Student: The target is the antitoxin Xre/MbcA/ParS toxin-binding domain-containing protein from Enterobacteriaceae.

Target sequence: MIQTIRDSVLSKEEGEKIIRFLRVMSAAVEYFGNKAKAKEWLDKPSRALSYKKPIELISSESGAQTVLNLIGRMSYGVYS

Starting nanobody, numbered sequentially along the chain: QVQLVESGGGLVQPGGSLRLSCAASGFTSSIDLMAWFRQAPGKEREGVSWLSVDIGLGTYVDSVKDRFTISRHNANNTVYLQMNMLKPEDTAIYYCAAIVGISRYDRRNIEVYWGQGTQVTVSS

Structure prediction before any mutation:
Amino acid sequence: MIQTIRDSVLSKEEGEKIIRFLRVMSAAVEYFGNKAKAKEWLDKPSRALSYKKPIELISSESGAQTVLNLIGRMSYGVYS
Amino acid sequence: QVQLVESGGGLVQPGGSLRLSCAASGFTSSIDLMAWFRQAPGKEREGVSWLSVDIGLGTYVDSVKDRFTISRHNANNTVYLQMNMLKPEDTAIYYCAAIVGISRYDRRNIEVYWGQGTQVTVSS
Repeated sequence: MIQTIRDSVLSKEEGEKIIRFLRVMSAAVEYFGNKAKAKEWLDKPSRALSYKKPIELISSESGAQTVLNLIGRMSYGVYS
Repeated sequence: QVQLVESGGGLVQPGGSLRLSCAASGFTSSIDLMAWFRQAPGKEREGVSWLSVDIGLGTYVDSVKDRFTISRHNANNTVYLQMNMLKPEDTAIYYCAAIVGISRYDRRNIEVYWGQGTQVTVSS
């Protein structure tokens, strides 16, 4: 059965979880320019995230936003 | 003729394990995400675990974290859900889903493809 995410059996909340996850994955690949580097960064404890792994934070809205903000800071050189 | 075929469901005692499989075929566009959802009687379908196909990393809802593992066999577009330490509250129909995005930032164009589901029953 084929559905758009808007017209699926999924609630709006469940659909937003999918979109949020995809946004983080895309942002990481864009920043690192390499899927393997993005994977490595997502799966390793980060000092900027109180030594939590980015992949573990993105299951929640606030955690995903924290990771997106961190990627944004890295992109503009604010965080070294 | 896009198909998602789940298998591996069944009846198991609390504390037991099951491994679900989902074979995807017939896709002409790249799949962005493979996911497992579940639906218990009288409840809405809810996400359990999601795997980014491109990156090969997955995440989990809190209720299954450390008990369930999502993985992918690179050779044949098959996604697995290893379910350990099963509890009665895990009883549900488990659905495989494939998410194909035309644009990752435009949710109006993201398509969800569903399998028919496989029953998991955890009972004494």

Tutor: Every structure here, and every gain, loss or tie in binding, is computed rather than measured.

Student: Can you tell me whether L33Y+G56I damages the interface?

Tutor: Yes, predicted binding suffers badly. In the starting design, our reference, L33 of CDR1 rests against the target's helical F21 and L22, while G56 of CDR2 grazes target K39. Both replacements are bulkier and may crowd the site, but the mutant has no reliable pose in which to check that.

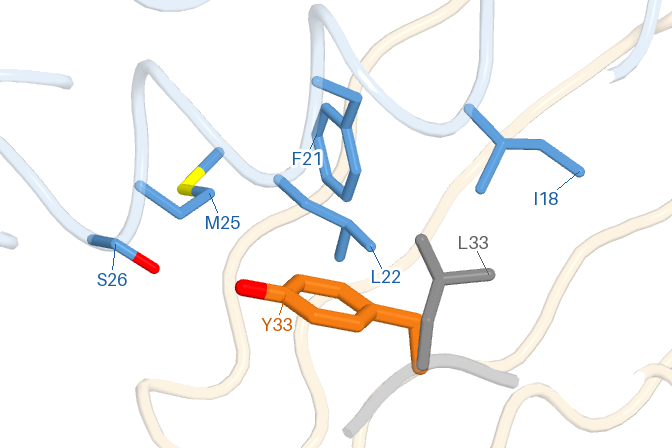
L33Y near target F21, L22 and M25, with the old side chain gray, the new one orange and target residues blue. Throughout, dashed lines are the polar contacts of just the one model drawn; the text goes by what most predictions agree on, which may be fewer bonds.

Student: Would G58N+R107H count as affinity-maturing?

Tutor: No, it erodes predicted affinity. Position 58 in CDR2 only brushes target I55 either way. In CDR3, H107 meets target R23, where the arginine merely skimmed I19. The binder's own I55 loses target L42, so replacing the glycine may disturb CDR2.

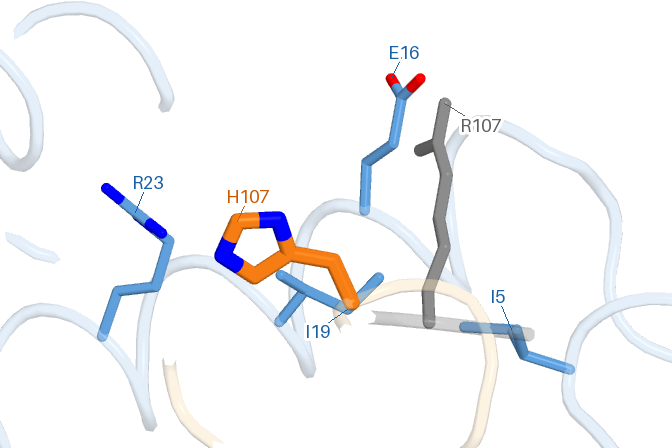
R107H with target E16, I19 and R23.

Student: G56L+G58F: good idea or bad idea for binding?

Tutor: Bad idea; predicted binding drops sharply. Like the glycines, the new side chains hardly reach target K39 and I55. Binder L57, between them, gains target M25 but loses D43, and binder I55 loses L42. The added bulk seems to unsettle the loop without finding a surface to cover.

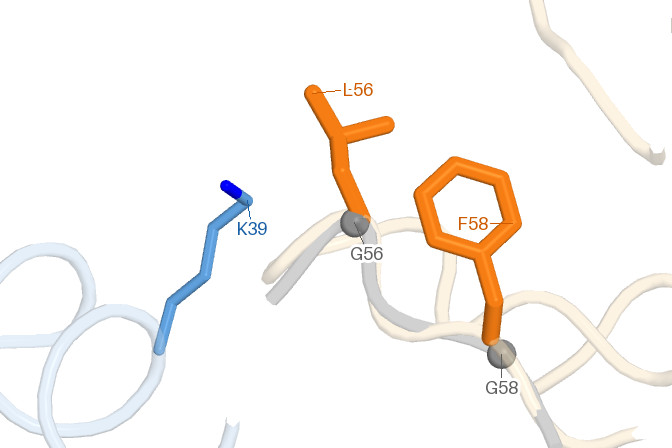
G56L+G58F with target K39.

Student: Suppose Y105I+E111K were introduced. What would happen to binding?

Tutor: Probably little change, so the reference stays. In CDR3, Y105 lies against target R23, a contact isoleucine gives up. E111 skims target Q3 and T4, and lysine skims I2 instead. Both positions look peripheral, since even a charge reversal is tolerated.

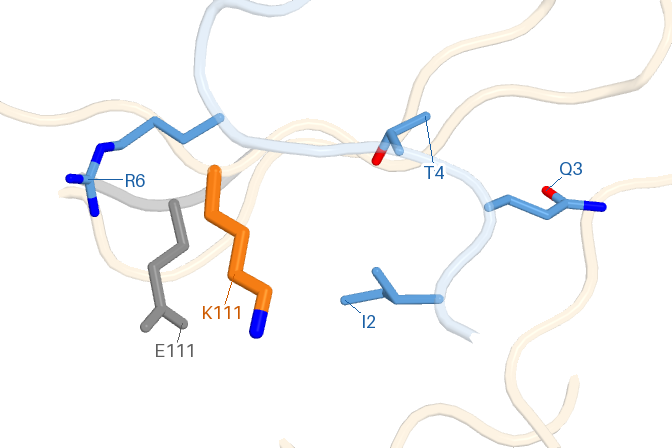
E111K with target I2, Q3, T4 and R6.

Student: Does D54G+I99V harm the interface?

Tutor: Yes, modelled binding suffers greatly, and the binder docks differently. D54 in CDR2 forms a salt bridge with target K35, whereas the glycine ends up grazing V9. Position 99 in CDR3 still contacts target I18 as valine. Losing the K35 anchor is a plausible cause, though the shorter 99 could contribute.

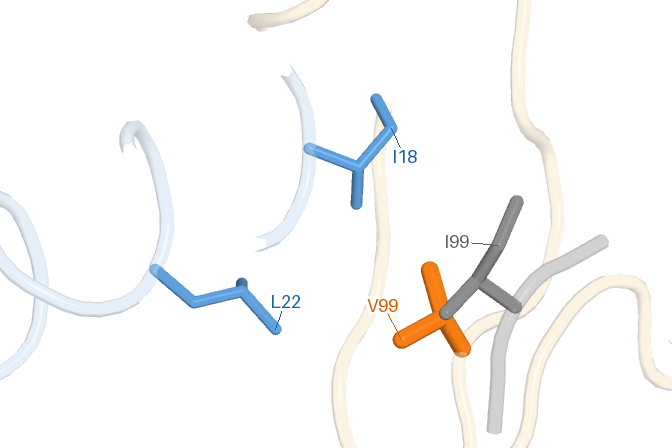
I99V with target I18 and L22.

Student: Is L57I+G58V an affinity-maturing change?

Tutor: No, computed affinity falls. Binder L57 nestles among target K39, L42, D43 and I55. Isoleucine gives up D43 and adds F21 and M25, while V58 stays at the fringe. Both new residues branch close to the backbone, which may suit this loop poorly despite the added contacts.

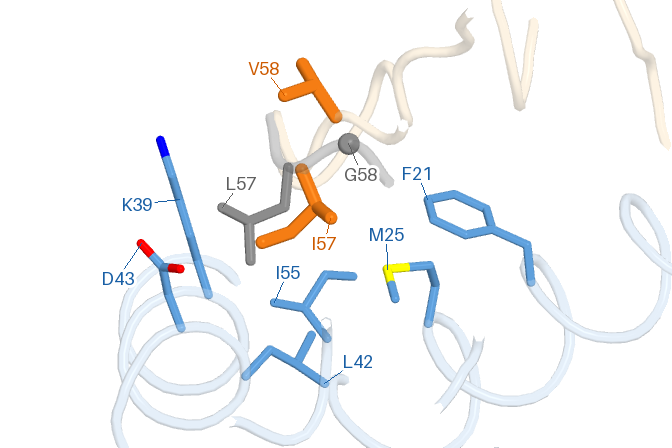
L57I+G58V with target F21, M25, K39, L42, D43 and I55.

Student: Is L33N+L57V a good or a bad idea?

Tutor: Bad; predicted binding drops a long way. N33 still touches target F21 and L22, but puts a polar amide against greasy side chains. The shorter V57 picks up target M25 while losing L42 and D43. In the framework, R45 gains a salt bridge to target E14 as G47 loses its hydrogen bond there. Poorer hydrophobic packing probably outweighs the gains.

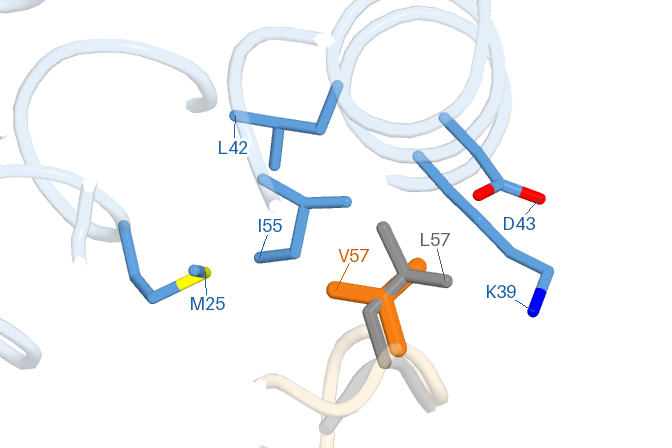
L57V with target M25, K39, L42, D43 and I55.

Student: What would happen to binding with S52N+I55V?

Tutor: It would probably weaken. In CDR2, N52 keeps the serine's contacts with target F21 and M25, while V55 retains M25 and K39 but no longer reaches V29 or L42. The cost could come from that lost reach or from a larger polar group on a hydrophobic patch.

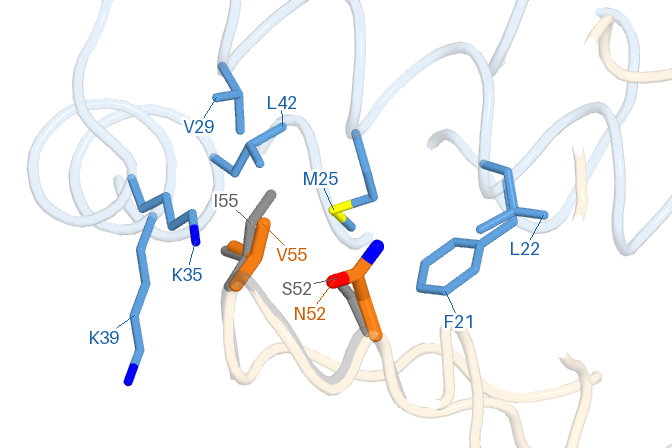
S52N+I55V with target F21, M25, V29, K39 and L42.

Student: Would T59F+R104N damage the interface?

Tutor: No, binding likely holds, and the reference is unchanged. T59 in CDR2 touches target F21 and hydrogen-bonds to the backbone of target I55. Phenylalanine cannot make that bond, but keeps F21 and adds I58 and S59, apparently an even trade. Position 104 in CDR3 has no lasting contact in either form.

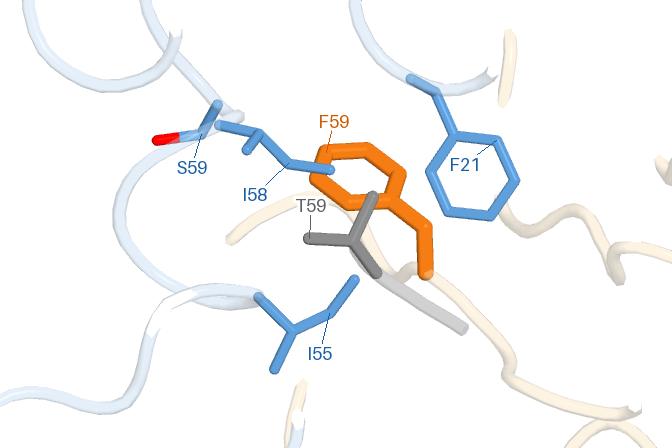
T59F with target F21, I55, I58 and S59.

Student: Would you call L33N+G56S affinity-maturing?

Tutor: No, predicted affinity erodes severely. S56 gains a backbone hydrogen bond to target K39, but N33 keeps only F21, losing L22. Binder F37 also leaves target L10, and G47 loses its bond to E14. Every mutant so far that replaces L33 fares much worse, which suggests the leucine matters, though it never changes alone.

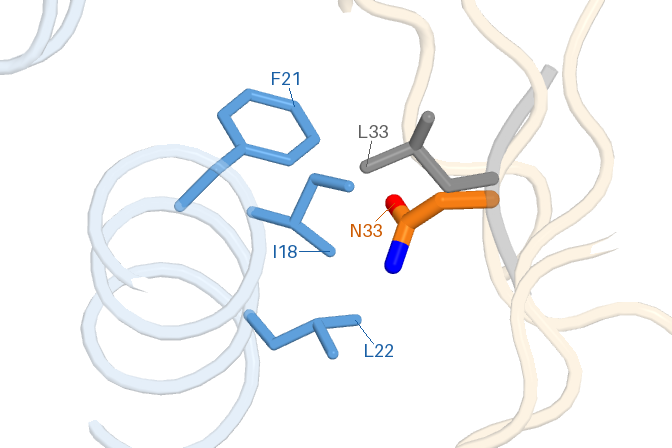
L33N with target I18, F21 and L22.

Student: G56D+G101R: good or bad for binding?

Tutor: Good; predicted affinity rises, and this mutant becomes the reference. Where glycine hardly met target K39, D56 makes a salt bridge and a backbone hydrogen bond. In CDR3, R101 hydrogen-bonds to target S26, where glycine had no stable contact. Both supply polar partners for polar target residues, and either could account for the gain.

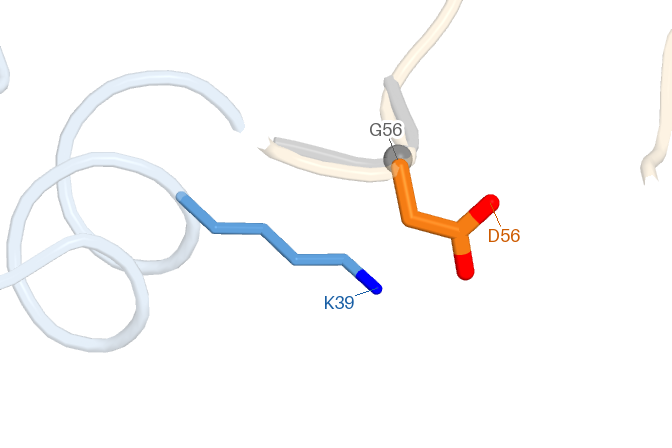
G56D with target K39.

Student: Suppose we introduce L57N+R108Q. What happens?

Tutor: Binding would probably weaken drastically, and no dependable pose emerges. R108 in CDR3 only grazes target I19, whereas L57 sits against K39, L42, D43 and I55. Putting a polar amide in that largely hydrophobic niche is the likelier cause.

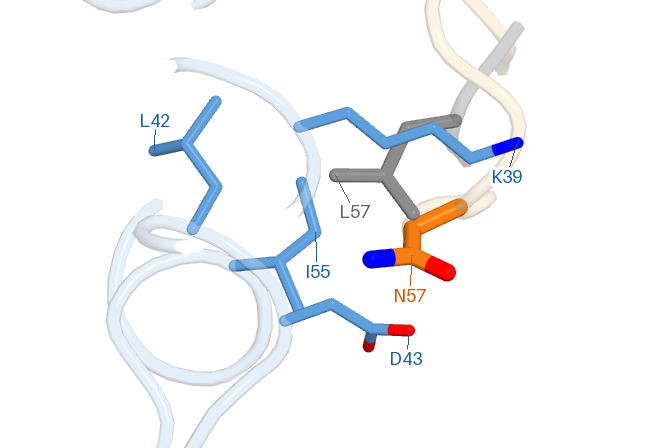
L57N, laid onto the earlier design's pose, with target K39, L42, D43 and I55.

Student: Does D56N+R108Y hurt the interface?

Tutor: No, binding likely holds, so the reference keeps D56 and R108. Neutral N56 loses both the salt bridge and the backbone bond to target K39. Meanwhile Y108 settles against target I19, and binder R101 reaches L22. Either the new packing compensates or the salt bridge is worth less than it looks.

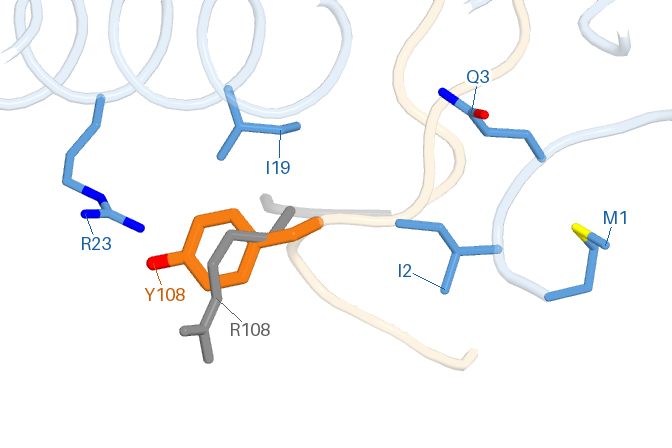
R108Y with target M1, I2, Q3, I19 and R23.

Student: Would I55V+I110F mature affinity?

Tutor: Yes, predicted affinity improves, and both substitutions join the reference. V55 keeps target M25 and K39 but gives up V29. In CDR3, I110 touches target I5 and I18; F110 covers I5, I19 and L22, and its backbone hydrogen-bonds to T4 and R6 of the target's strand. Binder R108 and N109 also gain hydrogen bonds to T4.

The ring may seat CDR3 better between strand and helix. Since I55V also appears in a weaker mutant, F110 is the more plausible source of the gain, though neither is tested alone.

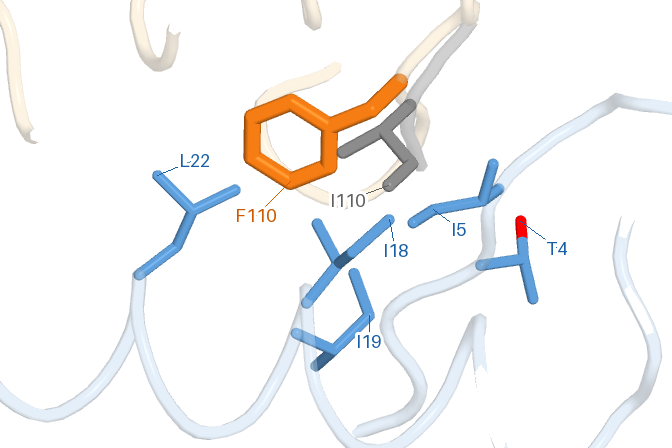
I110F with target T4, I5, I18, I19 and L22.

Student: Good idea or bad idea: L51M+R108L?

Tutor: Neither, really. Modelled binding holds steady, and the reference stands. Position 51 in CDR2 only brushes target F21 either way. L108 loses target Q3 but keeps M1 and the backbone bond to T4, which needs no particular side chain and may explain the tolerance.

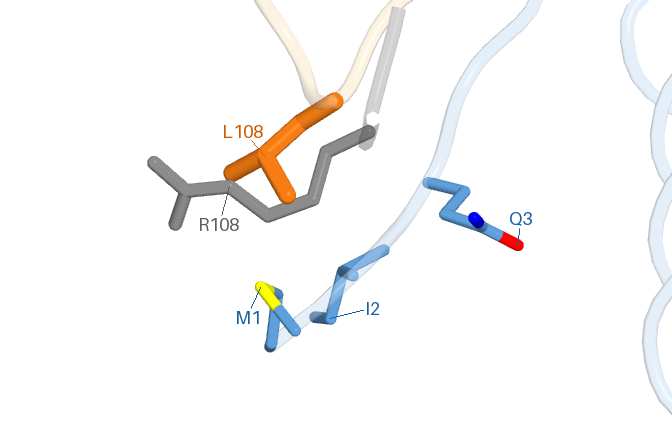
R108L with target M1, I2 and Q3.

Student: If D54E+N109L were introduced, how would binding respond?

Tutor: Probably with little change, so neither is kept. E54 still lies against target K35, though without the salt bridge. L109 loses the hydrogen bond to target T4, as does binder R108. Those bonds seem dispensable, and a negative charge near K35 may be enough.

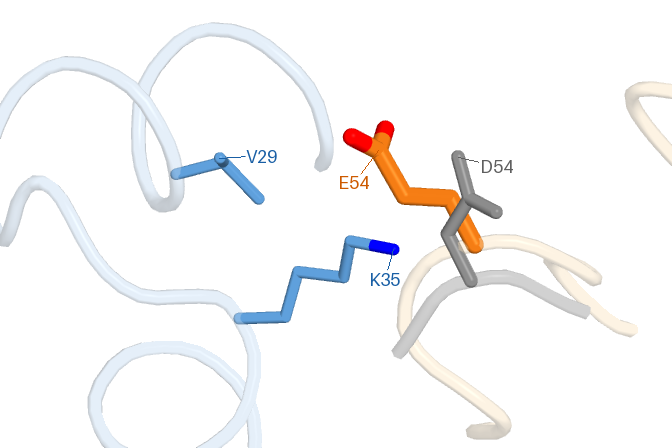
D54E with target V29 and K35.

Student: Can you tell me whether D54N+G58L damages the interface?

Tutor: Yes, predicted binding suffers heavily, and the pose shifts. Uncharged N54 loses the salt bridge and only skims target V29 and K35, while L58 finds no lasting contact. Binder W50 loses target K17, and R108 loses M1 and T4. Both mutants that remove the charge at 54 fare badly, but so does every one that replaces G58 with a large hydrophobic residue, so either may be responsible.

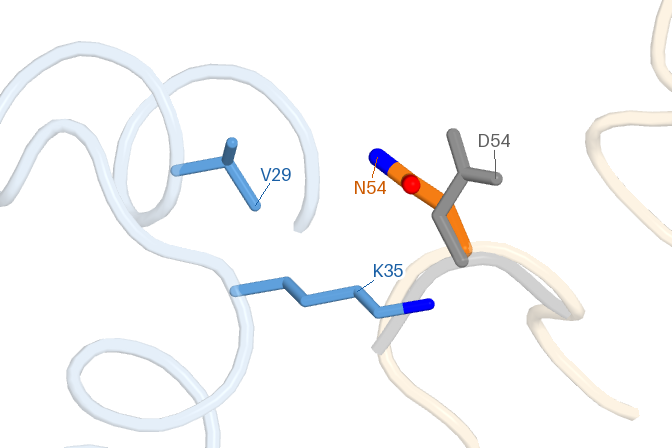
D54N with target V29 and K35.

Student: Is I102F+R107D affinity-maturing?

Tutor: No, computed affinity stays flat, and the reference remains. In CDR3, F102 gives up the isoleucine's contact with target R6. D107 forms a salt bridge with target R23, where arginine only grazed Q3. However, binder R108 and F110 lose their backbone bonds to T4, so gains and losses may cancel.

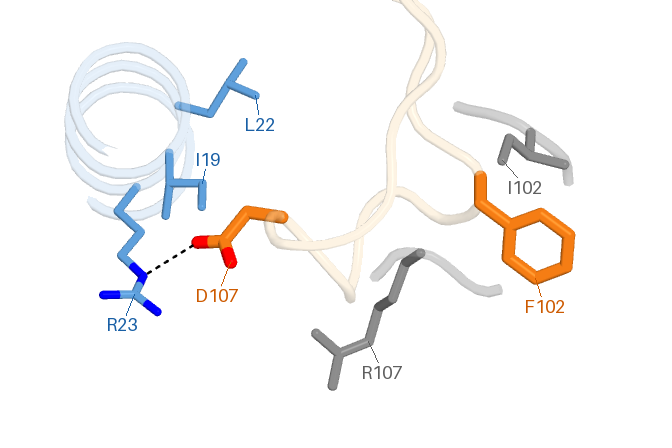
I102F+R107D, the old binder laid onto the new pose, with target I19, L22 and R23.

Student: V55E+I99M: good idea or bad?

Tutor: Bad; predicted binding falls steeply, with no trustworthy pose. Binder V55 rests on target M25 and K39, and I99 on I18. Glutamate may bury a charge against M25, and the longer methionine may fit poorly at I18, but those are inferences from the reference alone.

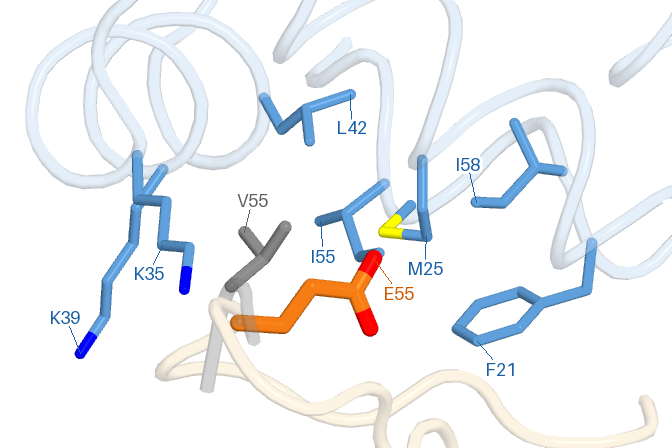
V55E, laid onto the earlier design's pose, with target M25, K35 and K39.

Student: Which design comes out best overall?

Tutor: The one carrying I55V+G56D+G101R+I110F. It is predicted to bind better than the start, with a confidently modelled interface, although R101's bond to target S26 does not persist in it.

Final sequence: QVQLVESGGGLVQPGGSLRLSCAASGFTSSIDLMAWFRQAPGKEREGVSWLSVDVDLGTYVDSVKDRFTISRHNANNTVYLQMNMLKPEDTAIYYCAAIVRISRYDRRNFEVYWGQGTQVTVSS

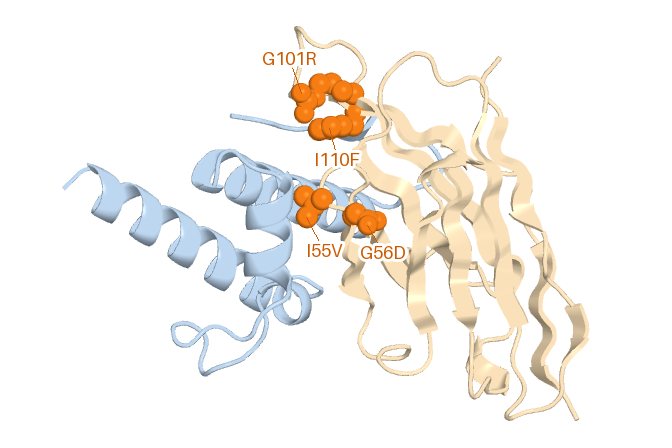
The final complex, with the target pale blue, the binder pale orange and side chains that differ from the start as orange spheres.

Student: What does this target want from a binder?

Tutor: The predictions favor hydrophobic cover for its helical face: binder L33 on target F21 and L22, W50 and a small S52 at F21, valine or isoleucine at 55 on M25, L57 against L42 and I55, and I99 on I18. Alongside that, they favor an acidic residue at binder 54 near target K35. D56 opposite K39, introduced with R101, also scores well, though asparagine there is tolerated alongside Y108.

At the target's N-terminal end, they favor CDR3 backbone bonds to the strand, with an aromatic F110 spanning target I5, I19 and L22. Framework F37, R45 and W114 cover target V9 and L10, though none is varied. Binder positions 51, 59, 102, 104, 105, 109 and 111 accept the replacements tried, without a net gain.

With the caution that all substitutions come in pairs, the predictions argue against replacing L33, L57 or I99, removing the charge at 54, adding one at 55, or putting a bulky hydrophobic residue at 56. They also favor keeping glycine at 58, which hardly touches the target but may let CDR2 hold its shape.